# Tuning a nanobody against an Agaricales N6-adenine methyltransferase-domain protein, one trial at a time

The target is an N6-adenine methyltransferase-domain-containing protein from Agaricales, and the binder is a nanobody.

Target sequence: MRLARALHALCAPTTSIAFVCCPTAFVAFQHTRPLRNARLLELDGRFAVLAPRAYVPYDMEDPTVLPAYMSANVDIAVVDPPFLNERTNRNIVATLRQIMRPAGKLVVITSTSVSDVLERLYDAAPLGPLRRTKVDVLHGRLQNDFACWGSWDGADEFGVEKGDTAEDADN

Starting nanobody: QVQLQESGGGLVQAGGSLRLSCAASGSLSSDYKMGWYRQAPGKQREFVAISYGTYINYAGSVKGRFTISRDNAKNTVYLQMNSLEPEDTAVYYCNVSQGYEDYWGQGTQVTVSA

Computed backbone of the complex, before any changes:
Amino acid sequence: MRLARALHALCAPTTSIAFVCCPTAFVAFQHTRPLRNARLLELDGRFAVLAPRAYVPYDMEDPTVLPAYMSANVDIAVVDPPFLNERTNRNIVATLRQIMRPAGKLVVITSTSVSDVLERLYDAAPLGPLRRTKVDVLHGRLQNDFACWGSWDGADEFGVEKGDTAEDADN
Amino acid sequence: QVQLQESGGGLVQAGGSLRLSCAASGSLSSDYKMGWYRQAPGKQREFVAISYGTYINYAGSVKGRFTISRDNAKNTVYLQMNSLEPEDTAVYYCNVSQGYEDYWGQGTQVTVSA
Repeated sequence: MRLARALHALCAPTTSIAFVCCPTAFVAFQHTRPLRNARLLELDGRFAVLAPRAYVPYDMEDPTVLPAYMSANVDIAVVDPPFLNERTNRNIVATLRQIMRPAGKLVVITSTSVSDVLERLYDAAPLGPLRRTKVDVLHGRLQNDFACWGSWDGADEFGVEKGDTAEDADN
Repeated sequence: QVQLQESGGGLVQAGGSLRLSCAASGSLSSDYKMGWYRQAPGKQREFVAISYGTYINYAGSVKGRFTISRDNAKNTVYLQMNSLEPEDTAVYYCNVSQGYEDYWGQGTQVTVSA
């Protein structure tokens, strides 16, 4: 999967990567090549059995209720907010501010329908400003209206594969 | 292997101030993190503030009102709590995190009356 390969290209063996509310991305990532310090922040308790080392119980309605070792621990966060609204994104931002280290990188996967919410809420490092990446997002059967954003300088090239053409390459 | 002792809690009127302290002892790593967490009645323990090297961060609900500081010579972290509100009423816990291990104090009660 193109996202999983792009994420692995950002990782060293010691990288701490957290998948927030995105179990499908987590599963694809670990299936490609397991990373020791990968965590899945997820409400569905079945993942305690499926991924016992990586699973972290997490309810976005209590966004700052997390194990203390997660605070300022995460090098790369990947999030797919479960609902397409501002309130959900405010809760996610509260979580990300707690767990991400200052030089961390954020990957947001969500609908373009909330692009203005993303711009307003993810407005400062390490959460933003966000820029659209080159990753094509497959969400269920249809890739309709979903995109991938990244928070770091150069995130607009994230997901580039051989064969892409650089027009007006003002990098 | 790591022991933590909190102090400084108590009863205070809304708008008032308290200063919490927490001394750590035992097998501390060179890059341990210290922080404050709280648990209100009927709720789960939640993040308040963290100090890690020069990095400091706060939960949104306390930012601008609370200040974390650290005396590395004493392995002690402080939480200055200003403009206290009844919603800040909780047991406040000191935490040391090193690697993926968490160590906790016994907690100190903070009660903010209207």

Everything below, structures and binding effects alike, was computed; nothing was measured. Residues are numbered sequentially along each chain, not by an antibody scheme.

## Trial 1: tyrosine 52 to isoleucine, with tyrosine 55 to tryptophan

Assume both CDR2 swaps were introduced into the starting design, the first baseline. Is binding to the target predicted to drop?

Result: Yes, predicted to drop, and by a wide margin. The baseline is unchanged. Before the swaps, the binder's Tyr55 lies against Ala72 and Pro102 of the target, while Tyr52 only grazes Ala72. With both in place, the model no longer settles on a reliable interface, so there are no new contacts to read. One possible reason is that the larger tryptophan fits poorly where Tyr55 sat, but the two swaps came together and neither can be blamed alone.

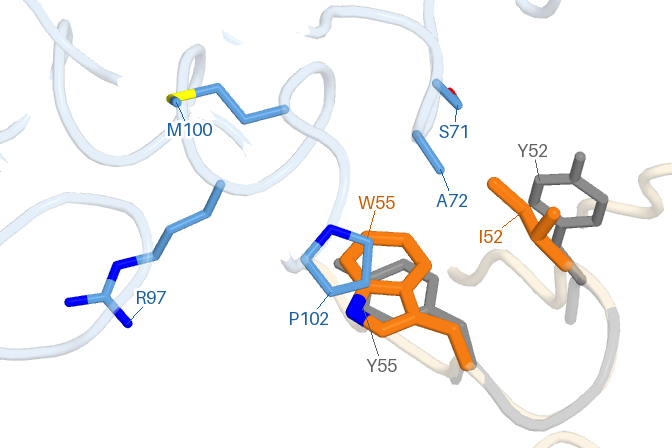
Tyrosine 55 to tryptophan and tyrosine 52 to isoleucine, laid onto the earlier design's pose, with old side chains in gray, new ones in orange and target residues, including Ala72 and Pro102, in blue. Only one of the repeated predictions is pictured each time, with dashes for its possible hydrogen bonds; a bond that most other predictions lack is treated as absent in the text.

## Trial 2: tyrosine 100 to arginine

Briefly: tyrosine 100 to arginine, in CDR3, and binding?

Result: Predicted to impair it. The baseline stays put. Tyr100 of the binder hydrogen-bonds to the target's Asn37 and rests against Asn37, Arg39 and Tyr69. Arg100 gives that up for a side-chain hydrogen bond to the backbone of Arg53, and it sits close to Arg39. The binder's Lys33 also loses its bond to the backbone of Tyr69. The likely problem is charge: two positive side chains near each other repel.

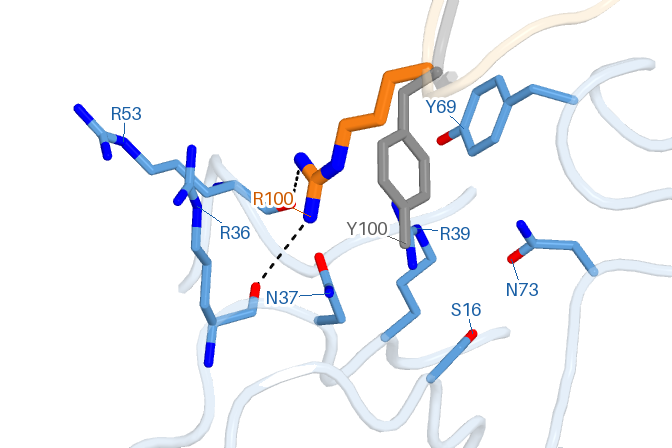
Tyrosine 100 to arginine, shown with target residues including Asn37, Arg39, Arg53 and Tyr69.

## Trial 3: tyrosine 52 to arginine

Would tyrosine 52 to arginine, in CDR2, be a step backward for this binder?

Result: Yes, predicted binding worsens greatly, and the baseline holds. Tyr52 makes only slight contact with the target's Ala72. Arg52 actually gains something, a side-chain hydrogen bond to the backbone of Ala72, but it also comes close to the target's Arg101. Elsewhere, the binder's Glu46 loses its hydrogen bond to Thr64. Repulsion between the two arginines plausibly outweighs the new bond.

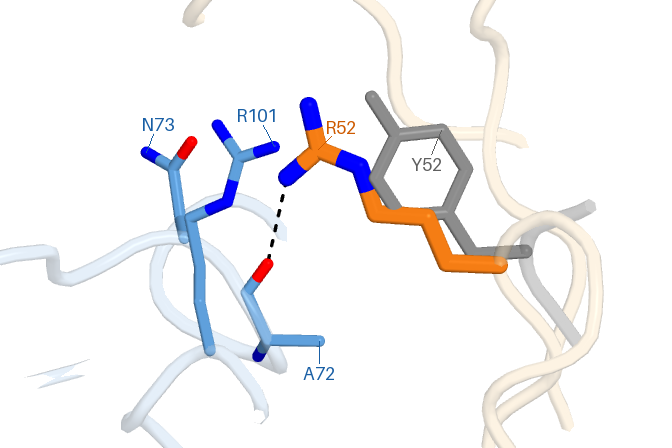
Tyrosine 52 to arginine, shown with target residues Ala72, Asn73 and Arg101.

## Trial 4: tyrosine 52 to alanine

Explain whether the tyrosine 52 to alanine variant gains or loses affinity for the target compared with the baseline.

Result: It is predicted to gain affinity, and it becomes the new baseline. At position 52 itself little changes: the tyrosine grazes the target's Ala72, and so does the much smaller alanine. The differences appear elsewhere in the binder. Tyr37, in the framework, adds a side-chain hydrogen bond to the backbone of Ala68, and Asn95, in CDR3, now rests against Ala68. Perhaps the smaller side chain lets the rest of the binder settle better, though the contacts don't prove it.

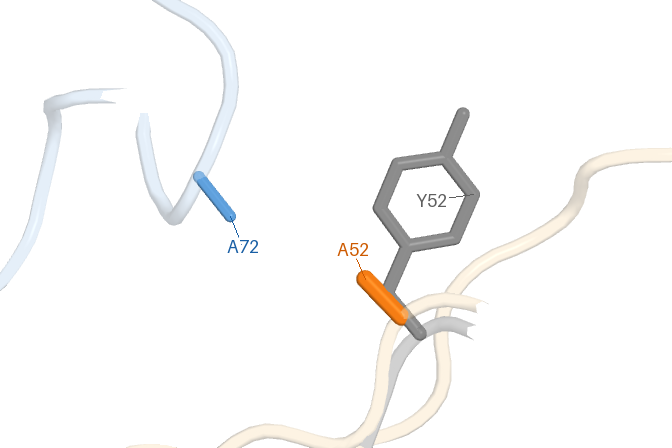
Tyrosine 52 to alanine, shown with target residue Ala72.

## Trial 5: asparagine 95 to methionine, with serine 97 to tryptophan

Does this pair of CDR3 swaps undermine what the baseline already does well against the target?

Result: Yes, it is predicted to undermine it badly, so the baseline carries on as it was. Asn95 rests against the target's Ala68, and Ser97 lightly touches Ala68 and Tyr69. Once both are replaced, the predicted interface is too uncertain to interpret. Both new side chains are larger than the old ones, and crowding is a reasonable guess. The trial can't say which swap matters more.

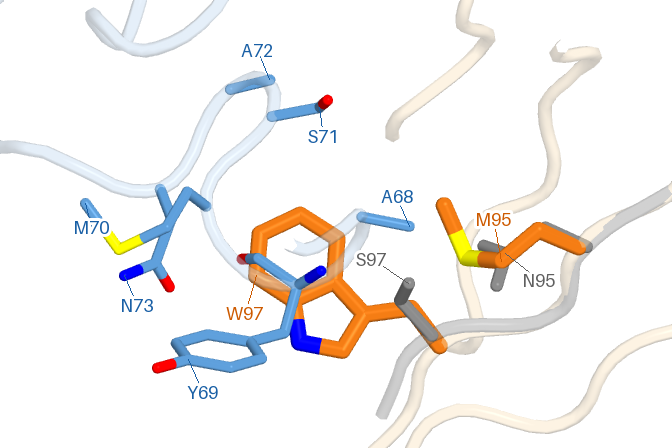
Serine 97 to tryptophan and asparagine 95 to methionine, laid onto the earlier design's pose, near target residues including Ala68 and Tyr69.

## Trial 6: asparagine 57 to tyrosine

Assume asparagine 57, in CDR2, were swapped to tyrosine. Is binding to the target predicted to drop?

Result: Yes, a large drop is predicted, and the swap is not kept. The side chain of Asn57 hydrogen-bonds to the backbone of the target's Arg97. Tyr57 merely brushes Arg97. Three more hydrogen bonds disappear from the binder: Lys33 to the backbone of Tyr69, Tyr37 to the backbone of Ala68, and Glu46 to Thr64. The bulk of tyrosine probably suits this spot less well than compact, polar asparagine.

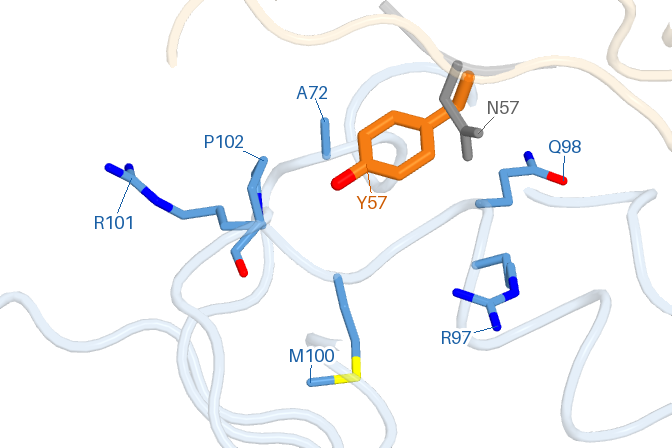
Asparagine 57 to tyrosine, shown with target residues including Arg97, Gln98 and Pro102.

## Trial 7: tyrosine 55 to arginine

Briefly: tyrosine 55 to arginine, in CDR2, and binding?

Result: Predicted to impair it severely. The baseline remains. Tyr55 lies against the target's Ala72 and Pro102, two small, nonpolar residues. With arginine there, the model gives no dependable placement, so the new side chain's contacts are unknown. A plausible reading is that a charged side chain is a poor replacement for an aromatic ring facing nonpolar neighbors.

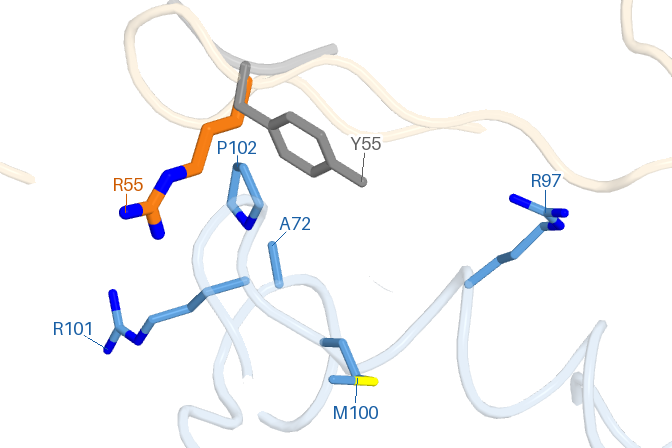
Tyrosine 55 to arginine, laid onto the earlier design's pose, with target residues including Ala72, Arg97 and Pro102.

## Trial 8: alanine 59 to asparagine

Would alanine 59 to asparagine, at the end of CDR2, be a step backward for this binder?

Result: No, a step forward is predicted, and Asn59 joins the baseline. Ala59 has no lasting contact with the target. Asn59 hydrogen-bonds to Thr64, a residue that the binder's Glu46 also engages. The likely reason is simple: alanine's side chain cannot hydrogen-bond, and asparagine's can.

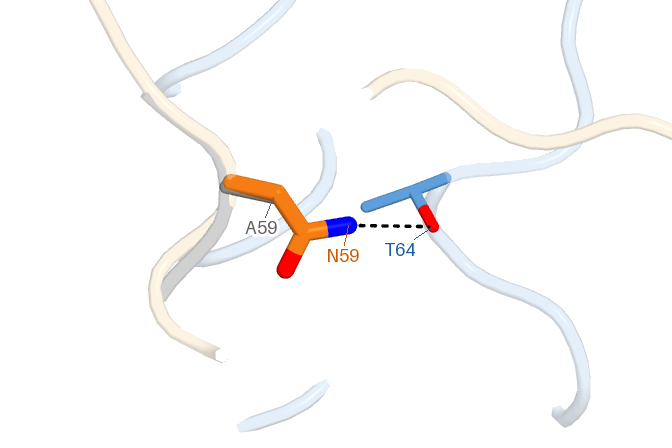
Alanine 59 to asparagine, shown with target residue Thr64.

## Trial 9: tyrosine 58 to serine, with tyrosine 100 to glutamine

Explain whether the variant carrying both swaps, one in CDR2 and one in CDR3, gains or loses affinity for the target compared with the baseline.

Result: It is predicted to gain affinity, and both swaps enter the baseline. Position 58 has no lasting target contact before or after. At position 100, tyrosine's hydrogen bond to the target's Asn37 and its contacts with Asn37, Arg39 and Tyr69 give way to a glutamine that hydrogen-bonds to Arg39 and still rests against Tyr69. Glutamine is polar but uncharged, so it can sit beside Arg39 without repulsion. Whether the gain comes from position 58, position 100 or the pair is left open here.

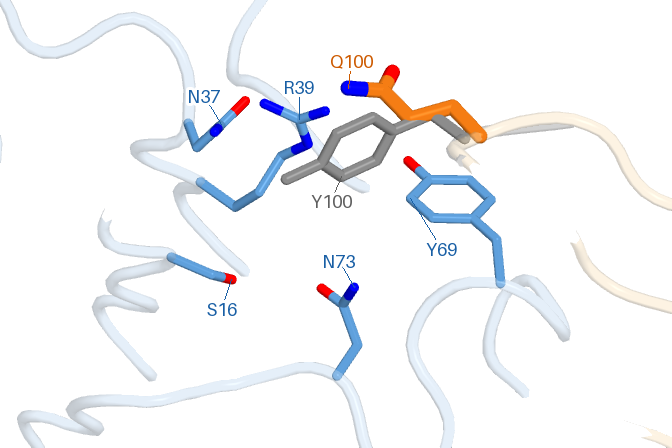
Tyrosine 100 to glutamine, shown with target residues including Asn37, Arg39 and Tyr69.

## Trial 10: asparagine 57 to phenylalanine

Does asparagine 57 to phenylalanine undermine what the baseline already does well against the target?

Result: Yes, it is predicted to undermine it, and Asn57 stays. The asparagine's hydrogen bond to the backbone of the target's Arg97 is gone; the phenylalanine lies against Arg97 instead. That is a real contact, but seemingly not an equal trade. Phenylalanine's side chain has no group that can replace the lost hydrogen bond.

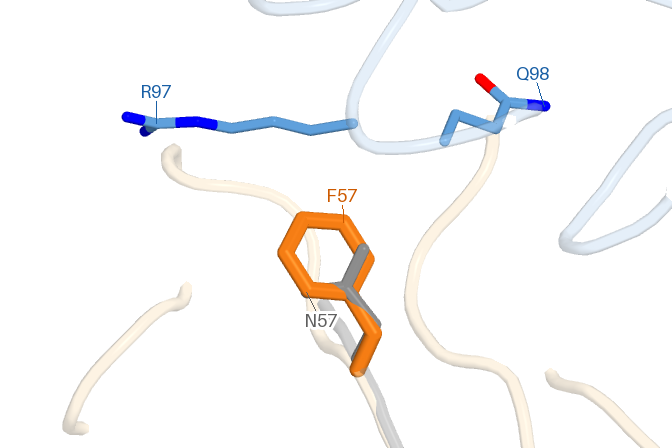
Asparagine 57 to phenylalanine, shown with target residues Arg97 and Gln98.

## Trial 11: serine 97 to leucine, with glutamine 100 to leucine

Assume both CDR3 swaps were introduced. Is binding to the target predicted to drop?

Result: Yes, predicted to drop sharply, and neither is adopted. Both leucines still rest against the target's Tyr69, as the residues they replace did, but the hydrogen bond from position 100 to Arg39 is lost. The binder's Lys33 also shifts. It leaves the backbones of Tyr69 and Ser71 for the backbone of Ala72 and for Asn73, and ends up near Arg101, another positive charge. Tyr37 loses its bond to the backbone of Ala68. Leucine's inability to hydrogen-bond may contribute, but the two swaps can't be separated.

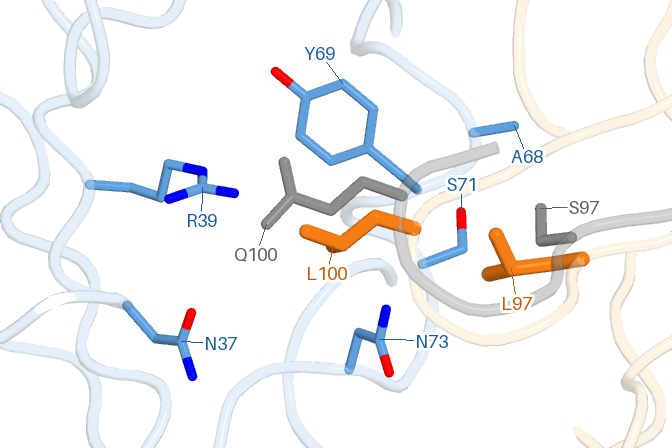
Glutamine 100 to leucine and serine 97 to leucine, shown with target residues including Arg39, Ala68 and Tyr69.

## Trial 12: lysine 33 to aspartate

Briefly: lysine 33 to aspartate, in CDR1, and binding?

Result: Predicted to impair it severely, so Lys33 is retained. The lysine side chain hydrogen-bonds to the backbones of the target's Tyr69 and Ser71. With aspartate, the model finds no interface it can stand behind. Aspartate is shorter and carries the opposite charge, so it probably can't take over the lysine's role.

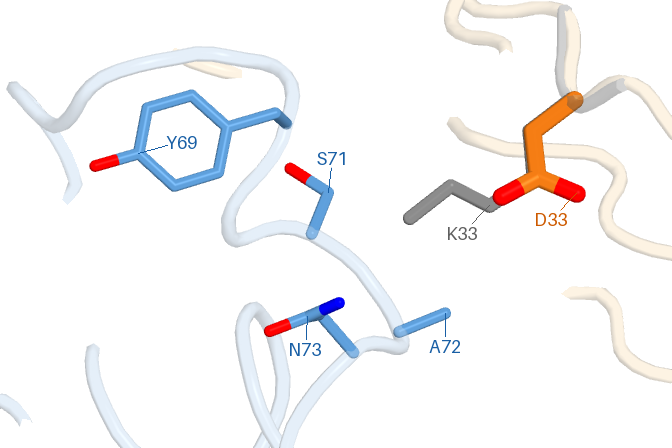
Lysine 33 to aspartate, laid onto the earlier design's pose, with target residues Tyr69, Ser71, Ala72 and Asn73.

## Trial 13: serine 97 to threonine

Would serine 97 to threonine, in CDR3, be a step backward for this binder?

Result: Yes, predicted binding worsens, and the baseline is kept. Locally the swap looks harmless: Ser97 rests against the target's Tyr69, and Thr97 touches both Ala68 and Tyr69. The losses are around it. Lys33 trades its bond to the backbone of Tyr69 for one to the backbone of Ala72, Tyr37 drops its bond to the backbone of Ala68, and Gln100 no longer rests against Tyr69. Even threonine's small extra bulk may be enough to disturb these neighbors.

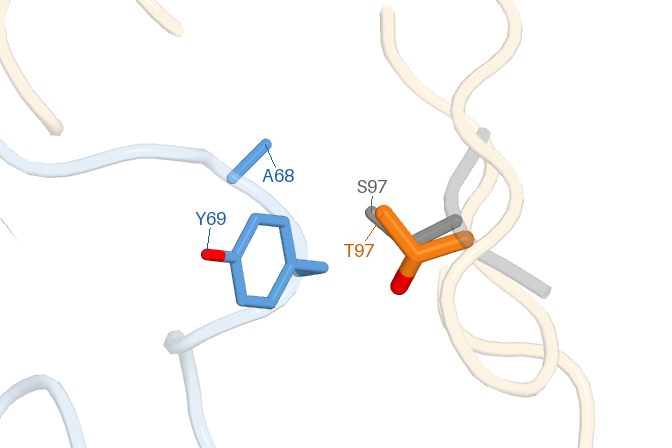
Serine 97 to threonine, shown with target residues Ala68 and Tyr69.

## Trial 14: glutamine 100 to tyrosine

Explain whether the glutamine 100 to tyrosine variant gains or loses affinity for the target compared with the baseline.

Result: Neither; affinity is predicted to be about the same, and the baseline keeps Gln100. This swap restores the original residue while Ser58 stays. Gln100's hydrogen bond to the target's Arg39 is exchanged for Tyr100's bond to Asn37, along with contacts to Asn37, Arg39 and Tyr69. The two uncharged, polar side chains appear to be interchangeable here. That casts light on trial 9: its gain probably owes more to serine 58 than to glutamine 100, although position 58 shows no contact that would explain it.

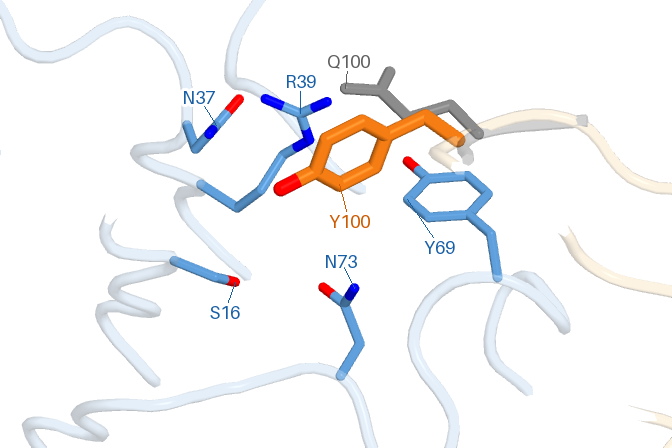
Glutamine 100 to tyrosine, shown with target residues including Asn37, Arg39 and Tyr69.

## Trial 15: asparagine 57 to lysine, with serine 97 to methionine

Does this pair, one swap in CDR2 and one in CDR3, undermine what the baseline already does well against the target?

Result: Yes, it is predicted to undermine it heavily, and the baseline stands. Asn57 starts with its hydrogen bond to the backbone of the target's Arg97, and Ser97 rests against Tyr69. Afterward, the model offers no trustworthy interface. Lysine would bring a positive charge toward Arg97, which could hurt, but the methionine changed too, so the cause stays unresolved.

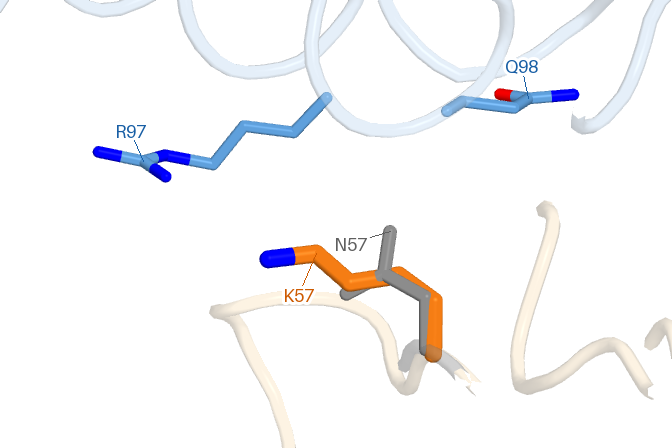
Asparagine 57 to lysine, laid onto the earlier design's pose, with target residues Arg97 and Gln98.

## Trial 16: asparagine 57 to leucine, with aspartate 102 to asparagine

Assume these CDR2 and CDR3 swaps were introduced together. Is binding to the target predicted to drop?

Result: Yes, a large drop is predicted, and the baseline is untouched. Asp102 normally hydrogen-bonds to the backbones of the target's Ala68 and Tyr69 and rests against both, while Asn57 holds the backbone of Arg97. In the variant the nanobody sits differently on the target: Leu57 lies against Pro57, Tyr58, Asp62 and Val65, and Asn102 against Pro52. Losing the original hydrogen bonds may have loosened the old arrangement, but the pair can't be split.

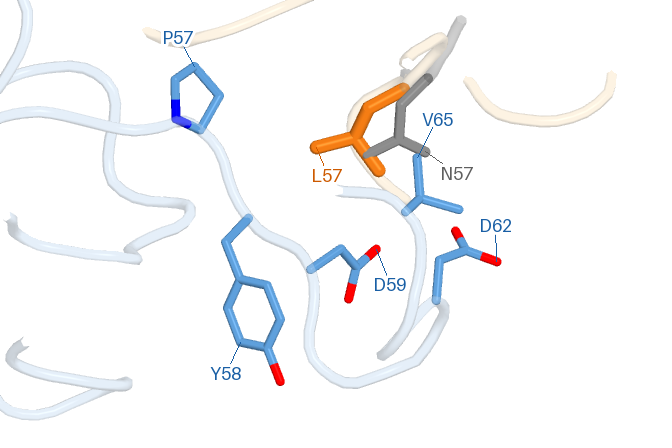
Asparagine 57 to leucine, with the old binder laid onto the new pose, near target residues including Pro57, Tyr58 and Val65.

## Trial 17: lysine 33 to threonine, with aspartate 102 to serine

Briefly: these CDR1 and CDR3 swaps together, and binding?

Result: Predicted to impair it, and both original residues stay. Lys33 loses its hydrogen bonds to the backbones of the target's Tyr69 and Ser71, since Thr33 has no lasting contact. Ser102 makes only faint contact with Ala68 and Tyr69, where Asp102 hydrogen-bonded to both backbones. Tyr37's bond to the backbone of Ala68 goes as well. Both replacements are shorter and uncharged, which probably limits their reach, though their shares of the loss are unknown.

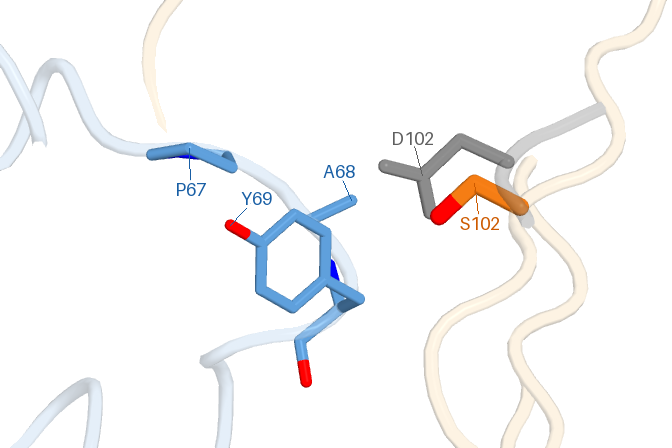
Aspartate 102 to serine, shown with target residues Pro67, Ala68 and Tyr69.

## Trial 18: tyrosine 55 to methionine

Would tyrosine 55 to methionine, in CDR2, be a step backward for this binder?

Result: Yes, predicted binding worsens, and Tyr55 remains. The contacts alone don't explain it, because methionine touches the same two target residues, Ala72 and Pro102. What disappears is the aromatic ring, and its flat face may suit these neighbors better than a flexible chain.

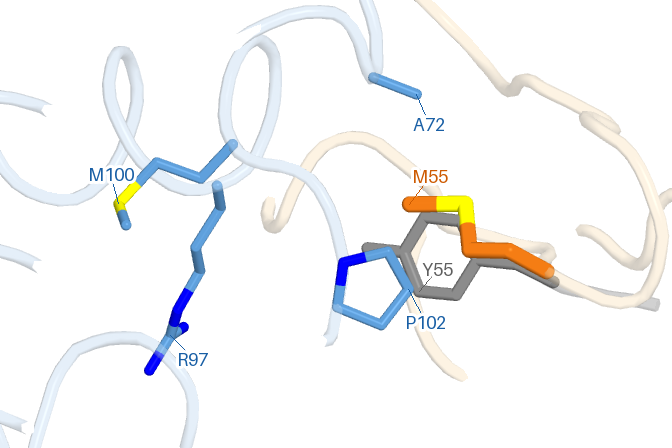
Tyrosine 55 to methionine, shown with target residues Ala72, Arg97, Met100 and Pro102.

## The design that comes out on top

The best design is the baseline left by trial 9. It carries alanine 52, serine 58, asparagine 59 and glutamine 100, and is predicted to bind far better than the starting nanobody.

Final nanobody: QVQLQESGGGLVQAGGSLRLSCAASGSLSSDYKMGWYRQAPGKQREFVAISAGTYINSNGSVKGRFTISRDNAKNTVYLQMNSLEPEDTAVYYCNVSQGQEDYWGQGTQVTVSA

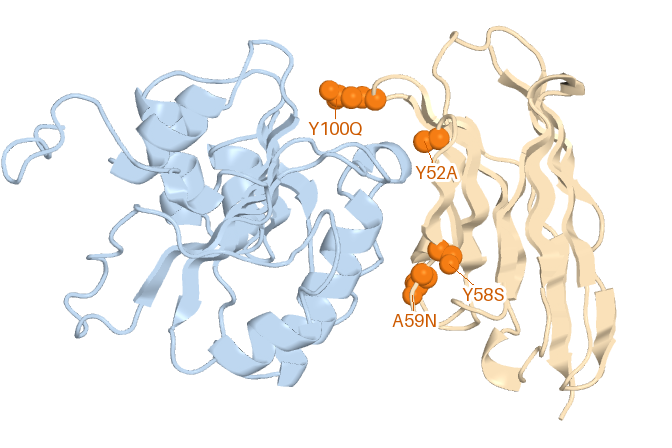
The whole final complex, with the target in pale blue, the binder in pale orange and the side chains that differ from the start as orange spheres.

## What this target wants from a binder

The predictions favor a binder that hydrogen-bonds to the target's exposed backbone. Lys33 reaches Tyr69 and Ser71, Asp102 reaches Ala68 and Tyr69, and Asn57 reaches Arg97. Keep a long, positive side chain at 33 and a compact, polar one at 57. Every swap tried at 57 lost, but only tyrosine and phenylalanine were tested alone. Aspartate 102 also looks worth keeping, although it was only ever changed alongside another residue.

Tyr55 is best left as tyrosine, against Ala72 and Pro102: arginine and methionine both lost alone, and tryptophan lost as part of a pair. Near Thr64, a side chain that can hydrogen-bond pays off, as asparagine 59 shows.

Some positions reward restraint. At 52, small alanine beats tyrosine, while arginine does badly. At 97, serine is the safest choice: even threonine costs something, and larger residues lost in pairs. At 100, glutamine and tyrosine do equally well, so what matters is probably being polar without a positive charge.

Above all, avoid adding positive charge near the target's arginines, Arg39 and Arg101 in particular. And look beyond the swapped residue: several losing swaps kept or gained a local contact while hydrogen bonds elsewhere disappeared.